# Binding a polar helix-and-loop site on a phage regulatory protein

A surface that mixes charges, exposed backbone and hydrophobic side chains poses a hard chemical problem. A binder must cover the nonpolar parts while replacing the hydrogen bonds that buried polar groups once made with water. Here that surface is a short loop and its neighbouring helices on a regulatory protein from an unclassified Caudoviricetes phage, and the binder is an antibody Fv.

Target sequence: MPRLAKSKEDKQRQSLVDAIDLYMIGKIRSGADSRTAARSLGIPYSTLNKRRQNPGSFTLREIQFIANVLNVSVPSLLGEKD

Starting antibody: VH: EVQLVESGGGLVQPKGSLKLSCAASGFTFSDFSMNWVRQAPGKGLEWVARILNKDNNYVTYYADSVKDRFTISRDDSQSMLYLQMNNLKTEDTAMYYCVRGGFDYWGQGTSVTVSS VL: DIQMTQSPASLSASVGETVTITCRASGNIDNSVAWFQQKQGKSPQLLVYNAFTFADGVPSRFSGSGSGTQYSLKINSLQPEDFGSYYCQHNFDPPTTFGGGTKLEIK

Backbone model:
């Protein structure tokens, strides 16, 4: 299986998933159930999990809402210029 | 160190009432949801109730077996969790544990025996 | 409400053996499962949450696996301190019910 260097899009997608994972872990540790934690990101939990498996499927609206909840800019959420 | 210390257990007759308390220390209590979990003698664990933190408007949840009889509440200024138990039944006999939201810290439990 | 069916109810094993405990959820819980150990006369302790994530201080001989509705806890190379009862619990949404438990006894 040929392996190429990660694209800019691959790095952005991984940055988004990593930020979501960290947020979710924090909410679970503070005592949210998984559905409540995902709802705080504006996305149903099953949908969030589908998005995380294919991050290119996140809508712009979803990304903007997540960035607002995490109190970061959209570029920062995608791993740009921190 | 995180500590959860339950109190208020005891022997009570059926249809009686009892209020359990849990004193929390070693963490920012208001950041966490809190739970009560019980374990009847020789039996498994049963989740009883949850109260969410301030940021989630203190929403409460109950197991069906205790709904309308038990009331979970909290006092963030005193770092206290409570369980008001009304109309007690013999099947409520158990060790009652105070449990921090992520289930990562459990108290030692307080014993409740409902017997005539 | 989601129910957790845990098996086996009891298990005998020797120090050094590897054991697996299984839980089945009545609906898809999307990895929202935790595992607990309870030693005789003690409070339960969290081992694993979100199916695969270790709680602080948990030995690496414990591991979680599974997906969808079926999840397992594996304990490699059992130590004397591993004997006790084990419980799974879902955290998908309230009520966040426990499995019936597995008593792990020394053979």
């Amino acid at each position: 299986m040929p392996r190429l260097a990660k694209s800019k899009e691959d790095k952005q997608r991984q940055s988004l998933v990593d930020a979501i994972d960290l947020y979710m872990i924090g909410k679970i540790r503070s005592g949210a159930d998984s559905r409540t934690a995902a709802r705080s990101l504006g996305i149903p939990y099953s949908t969030l999990n589908k998005r995380r498996q294919n991050p290119g499927s996140f809508t712009l609206r979803e990304i903007q809402f997540i960035a607002n909840v995490l109190n970061v800019s959209v570029p920062s959420l995608l791993g740009e210029k921190d | 160190e995180v500590q959860l210390v339950e109190s208020g257990g005891g022997l009570v007759q059926p249809k009686g009432s009892l209020k359990l308390s849990c004193a929390a220390s070693g963490f920012t209590f208001s950041d966490f949801s809190m739970n009560w979990v019980r374990q009847a003698p020789g039996k498994g664990l049963e989740w009883v109730a949850r109260i969410l933190n301030k940021d989630n408007n203190y929403v409460t949840y109950y197991a069906d077996s205790v709904k309308d009889r038990f009331t979970i509440s909290r006092d963030d200024s005193q770092s206290m969790l409570y369980l008001q138990m009304n109309n007690l039944k013999t099947e409520d006999t158990a060790m009652y544990y105070c449990v921090r939201g992520g289930f990562d810290y459990w108290g030692q439990g307080t014993s409740v025996t409902v017997s005539s | 409400d989601i129910q957790m069916t845990q098996s086996p109810a009891s298990l005998s094993a020797s120090v050094g053996e590897t054991v697996t405990i299984t839980c089945r959820a009545s609906g898809n819980i999307d990895n929202s499962v935790a595992w607990f150990q309870q030693k005789q006369g003690k409070s339960p302790q969290l081992l694993v949450y979100n199916a695969f994530t270790f709680a602080d201080g948990v030995p690496s001989r414990f591991s979680g696996s599974g997906s969808g509705t079926q999840y397992s806890l594996k304990i490699n190379s059992l130590q004397p301190e591993d004997f006790g009862s084990y419980y799974c619990q879902h955290n998908f949404d309230p009520p966040t019910t426990f499995g019936g438990g597995t008593k792990l006894e020394i053979k």

All structures and binding effects described here are computed predictions rather than measurements. Residues are numbered sequentially along each chain, not by an antibody scheme. Each design is built from and compared with the parent sequence, meaning the best one so far.

## 1. Light-chain positions 29 and 91

The light chain changes from I to G at position 29 and from N to T at position 91. Predicted affinity falls sharply.

In the parent sequence, light-chain I29 only grazes target Y45. Light-chain N91, in CDR-L3, hydrogen-bonds to the backbone of target A32, rests against D33 and pairs its own backbone with that of S34. The variant has no reliable modelled pose, and the effects of the mutations cannot be separated.

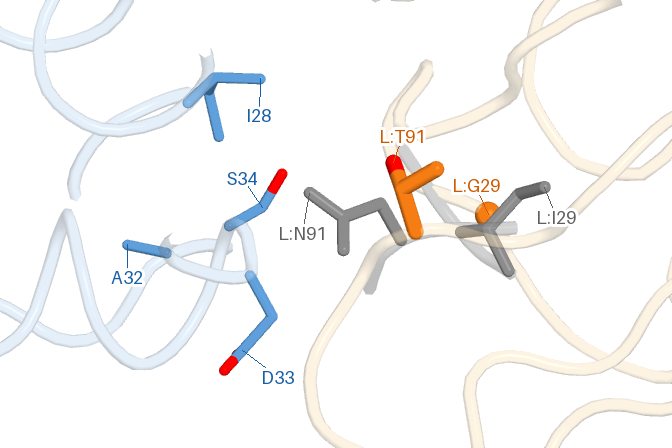
Light-chain N to T at position 91, with I to G at position 29, is overlaid on the parent pose near target I28, A32, D33 and S34, with old side chains gray, new ones orange and target residues blue. Each close-up shows one of several predicted models, with close polar atoms joined by dashes; only those that persist from model to model count as bonds in the text.

## 2. Light-chain position 93

With D to P at position 93 of the light chain, predicted binding is much weaker.

This CDR-L3 aspartate lies against target R35 and forms a salt bridge with it. Proline removes the charge and restricts the backbone. Either could matter, but the variant cannot be placed on the target with confidence.

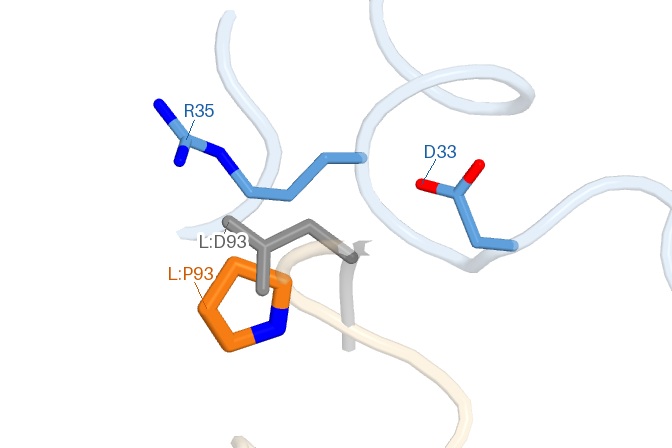
Light-chain D to P at position 93 is overlaid on the parent pose beside target D33 and R35.

## 3. Heavy-chain position 102

The heavy-chain mutation G to R at position 102 has a strongly negative predicted effect.

Heavy-chain G102, in CDR-H3, makes a main-chain hydrogen bond with the backbone of target R29. Glycine lets backbones approach closely, so arginine may be too bulky here, though no dependable pose confirms this.

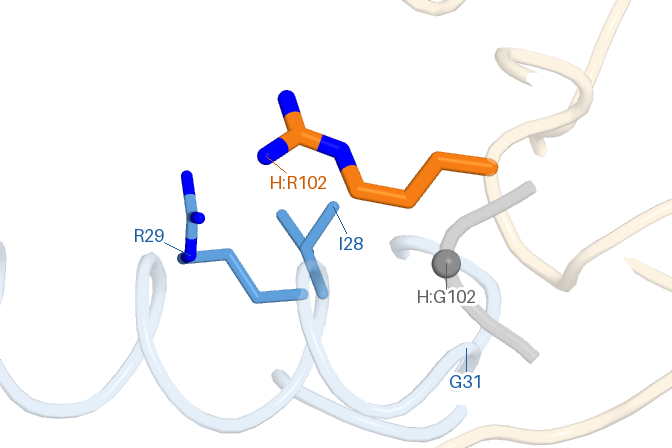
Heavy-chain G to R at position 102 appears with target I28, R29 and G31.

## 4. Light-chain position 30

The mutation is D to E at position 30 of the light chain, and predicted affinity rises.

In CDR-L1, the aspartate touches target Y45 and hydrogen-bonds to it through its own backbone. Glutamate keeps these interactions, adds contact with target S46 and hydrogen-bonds to N49. Since the charge is the same, the extra methylene probably helps by extending its reach along the helix. This design becomes the parent sequence.

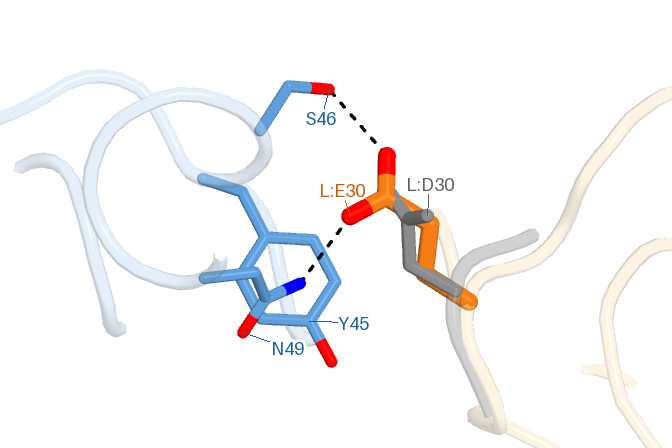
Light-chain D to E at position 30 is shown with target Y45, S46 and N49.

## 5. Light-chain position 91

After N to F at position 91 of the light chain, predicted binding is greatly reduced.

The ring meets target I28, and the backbone bond with S34 survives, but the hydrogen bond to A32 and the contact with D33 disappear. The hydrophobic gain apparently fails to repay the loss of a polar partner for the target loop.

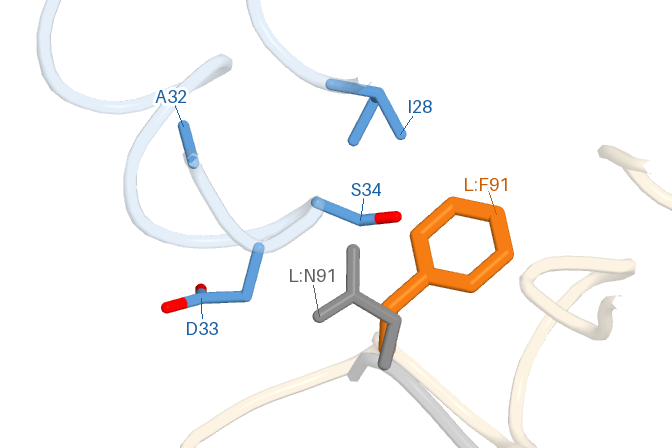
Light-chain N to F at position 91 is shown among target I28, A32, D33 and S34.

## 6. Light-chain position 91

This design carries N to V at position 91 of the light chain. Predicted affinity falls steeply.

Valine's side chain cannot replace asparagine's hydrogen bond to the backbone of target A32, and its branching may crowd the loop. These remain inferences, as the modelled complex is too uncertain to read.

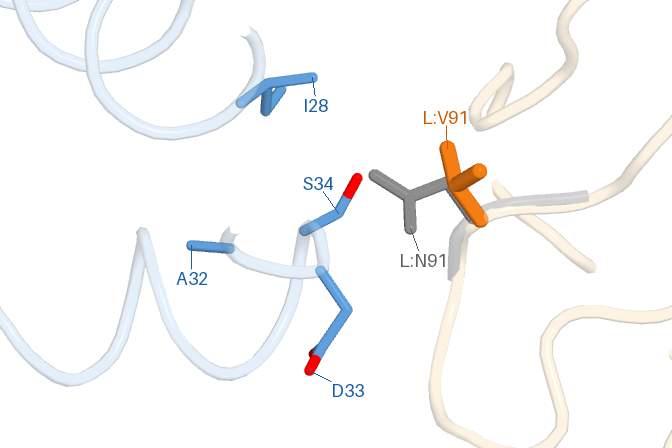
Light-chain N to V at position 91 appears with target I28, A32, D33 and S34.

## 7. Light-chain position 93

Changing D to N at position 93 of the light chain makes predicted binding far weaker.

Asparagine has nearly the shape of aspartate but cannot form the salt bridge with target R35. No trustworthy pose emerges, yet this result and the proline result together suggest that the negative charge matters.

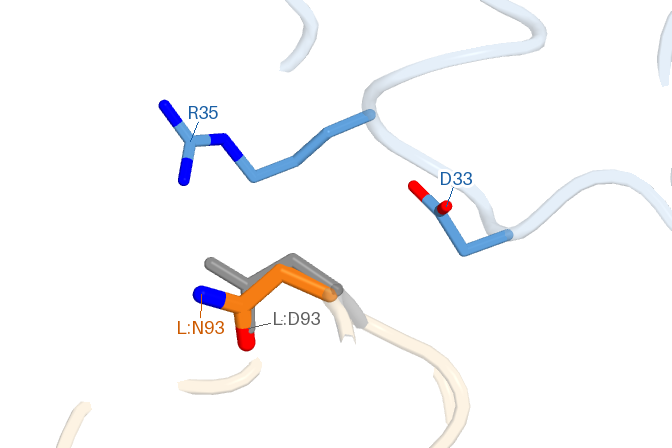
Light-chain D to N at position 93 is drawn beside target D33 and R35.

## 8. Light-chain position 92

With F to I at position 92 of the light chain, predicted binding is stronger.

Either residue at this CDR-L3 position sits against target R35 and Y45 and bonds backbone to backbone with R35. The contacts therefore do not explain the gain, although a smaller aliphatic group may fit more comfortably. Light-chain I92 joins E30 in the parent sequence.

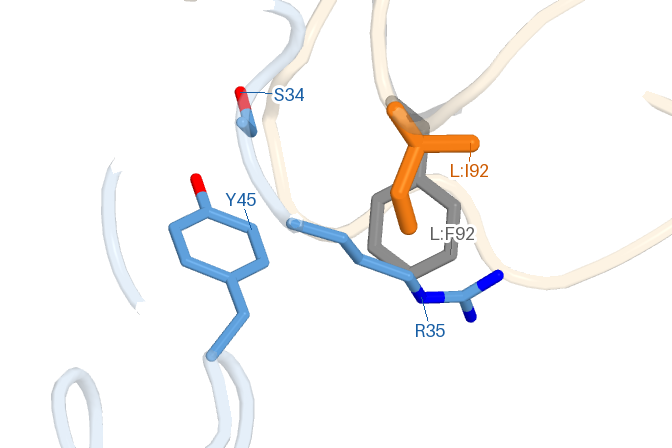
Light-chain F to I at position 92 is shown with target S34, R35 and Y45.

## 9. Light-chain position 91

The light-chain mutation N to F at position 91 returns, now next to I92. Predicted binding is reduced.

Phenylalanine again trades the interactions with target A32 and D33 for contact with I28. Elsewhere, heavy-chain R50 gains a hydrogen bond to the backbone of target G31, heavy-chain S33 loses its hold on that glycine, and heavy-chain D104 forms a salt bridge with target R29. The penalty is milder than in design 5, but the lost bond to A32 remains a plausible cause.

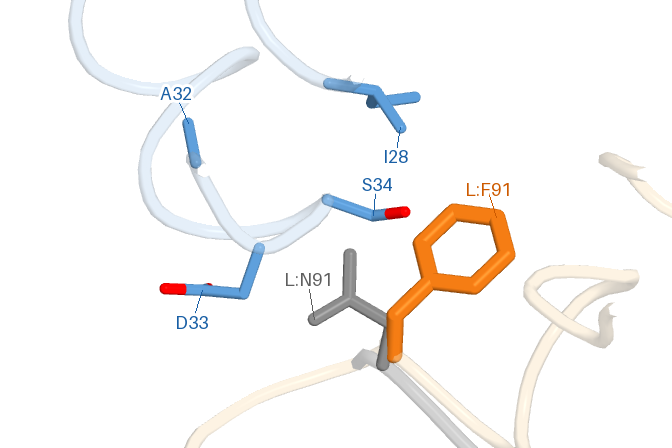
Light-chain N to F at position 91 is drawn with target I28, A32, D33 and S34.

## 10. Light-chain position 91

On the same parent sequence, the light chain takes N to V at position 91. The predicted effect is strongly negative.

Once more, no reliable pose is found. Valine offers neither asparagine's amide for target A32 nor phenylalanine's reach toward target I28, which may explain why it fares poorly in both backgrounds.

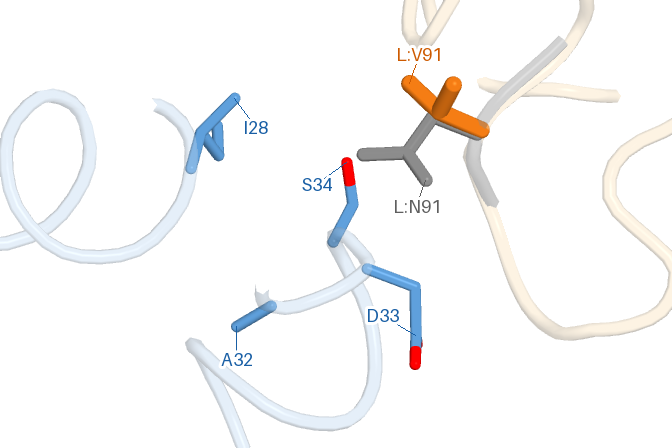
Light-chain N to V at position 91 is shown near target I28, A32, D33 and S34.

## 11. Light-chain positions 91 and 96

This design combines N to F at position 91 with T to R at position 96, both in the light chain. Predicted affinity rises.

Light-chain F91 again contacts target I28 and gives up A32 and D33. At position 96, also in CDR-L3, threonine has no lasting contact, whereas arginine hydrogen-bonds to the backbones of target I28 and A32 and forms a salt bridge with D33. The heavy-chain changes of design 9 recur, and heavy-chain R50 regains its original salt bridge with target D33.

Since F91 alone is unfavourable in this parent sequence, adding R96 makes the difference. Its long side chain, rich in hydrogen-bond donors, plausibly takes over the polar role of asparagine. Whether it would help without F91 is untested. Both mutations are carried forward.

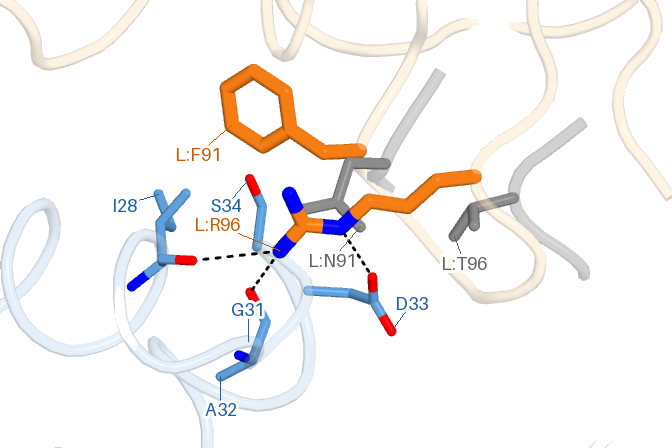
Light-chain N to F at position 91 and T to R at position 96 appear with target I28, G31, A32, D33 and S34.

## 12. Light-chain position 96

Following R to S at position 96 of the light chain, predicted binding is much weaker.

Serine loses arginine's bonds to target I28, A32 and D33, and the antibody shifts on the target. Heavy-chain F32 leaves target S30, while heavy-chain S33 moves its hydrogen bonds from target S30 to R29. Like threonine, serine seems too short to satisfy the loop when light-chain F91 is present.

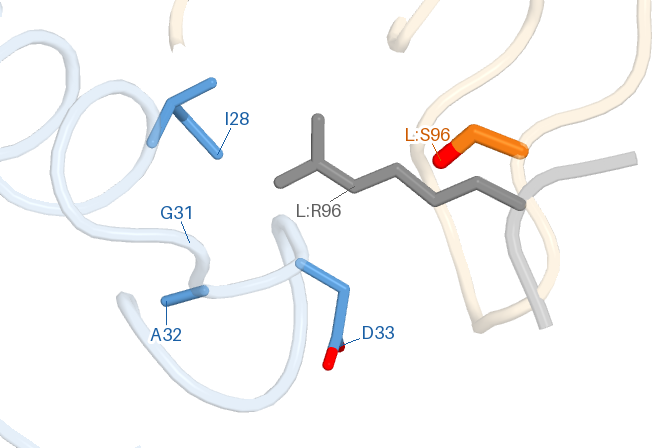
Light-chain R to S at position 96 is shown with target I28, G31, A32 and D33.

## 13. Heavy-chain position 102

The heavy chain takes G to H at position 102, and predicted affinity falls.

Histidine keeps the backbone bond with target R29 and adds contact with I28 and R29. However, heavy-chain D104 loses its salt bridge to target R29, and light-chain R96 loses its hydrogen bond to target I28. Taken with design 3, this suggests that bulk here disturbs more than it contributes.

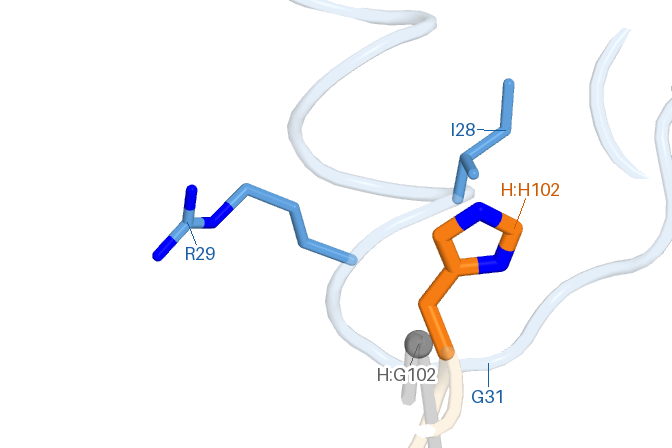
Heavy-chain G to H at position 102 is drawn near target I28, R29 and G31.

## 14. Heavy-chain position 50 and light-chain position 93

Heavy-chain R to Y at position 50 is paired with light-chain D to Y at position 93. Predicted binding is greatly reduced.

In the parent sequence, heavy-chain R50 bonds to the backbone of target G31 and pairs with D33, while light-chain D93 pairs with target R35. Neutral tyrosine replaces neither charge. The pose is uncertain, and because other mutations of D93 are very costly alone, the share due to R50 is unknown.

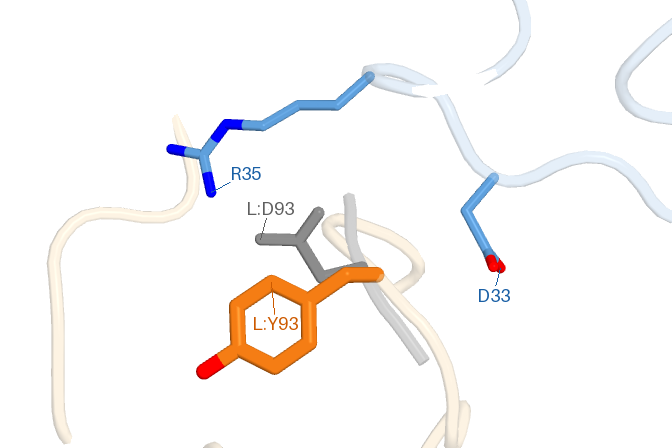
Light-chain D to Y at position 93 is overlaid on the parent pose with target D33 and R35.

## 15. Heavy-chain position 33

With S to N at position 33 of the heavy chain, predicted binding is essentially unchanged.

This CDR-H1 residue keeps its main-chain bond with target S30. Its side-chain hydrogen bond moves from the backbone of target S30 to that of G31, which it also touches. The exchange appears even, and the parent sequence keeps serine.

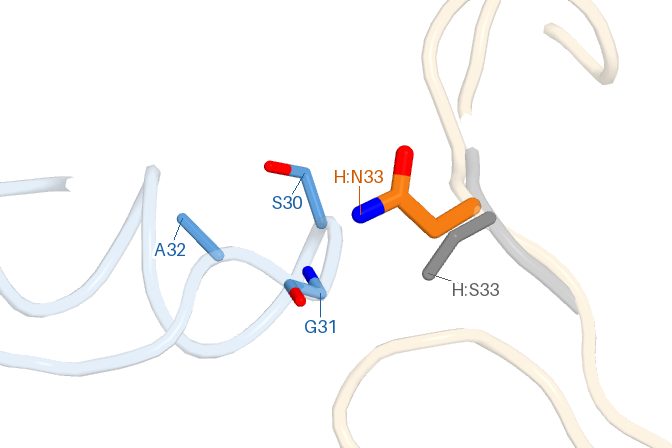
Heavy-chain S to N at position 33 appears beside target S30, G31 and A32.

## 16. Light-chain position 92

Changing I to L at position 92 of the light chain leaves predicted affinity about the same.

Leucine preserves the backbone bonds with target S34 and R35 and the packing against R35 and Y45. Heavy-chain R50 and light-chain R96 lose their salt bridges to target D33 at no evident net cost, so R96 may matter more for its bonds to the target backbone. Isoleucine stays.

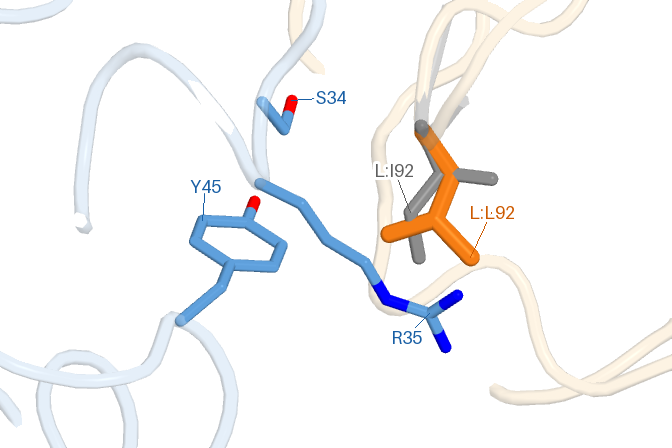
Light-chain I to L at position 92 is shown with target S34, R35 and Y45.

## What the target wants from a binder

The best sequence is design 11, whose light chain carries D to E at position 30, N to F at position 91, F to I at position 92 and T to R at position 96. Its interface is confidently modelled, and its predicted binding is far stronger than that of the starting antibody.

Final antibody: VH: EVQLVESGGGLVQPKGSLKLSCAASGFTFSDFSMNWVRQAPGKGLEWVARILNKDNNYVTYYADSVKDRFTISRDDSQSMLYLQMNNLKTEDTAMYYCVRGGFDYWGQGTSVTVSS VL: DIQMTQSPASLSASVGETVTITCRASGNIENSVAWFQQKQGKSPQLLVYNAFTFADGVPSRFSGSGSGTQYSLKINSLQPEDFGSYYCQHFIDPPRTFGGGTKLEIK

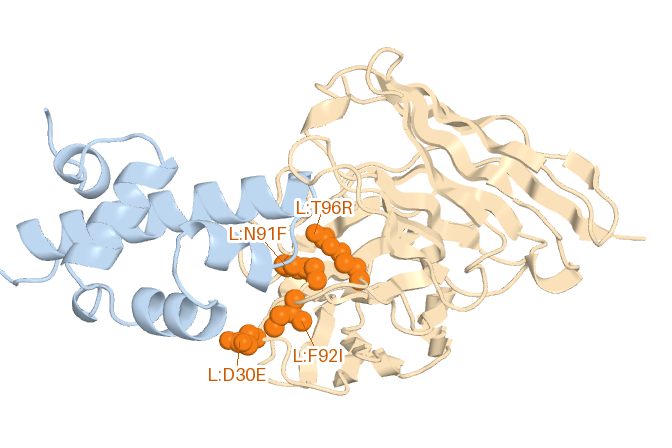
The whole final complex shows the target in pale blue and the antibody in pale orange, with mutated side chains as orange spheres.

The predictions favor a binder that satisfies the target backbone from I28 to R35, largely through CDR-L3. Light-chain position 93 needs a negative charge facing target R35, and position 92 does best with isoleucine or leucine against target R35 and Y45. Light-chain F91 covers target I28, but is favored only alongside R96, which supplies a donor for target A32. At light-chain position 30, the longer acid, glutamate, is preferred and reaches target N49.

Around this core, light-chain Y49 and F52 cover the helix bearing target I28, while heavy-chain R50 and D104 complement target D33 and R29, although none is tested alone. Heavy-chain position 33 accepts either serine or asparagine.

The predictions disfavor neutralizing light-chain D93, placing valine at light-chain position 91, shortening light-chain R96 beside F91, and replacing heavy-chain G102 with a bulky residue. At this site, extra packing appears to pay only when nearby polar groups keep their partners.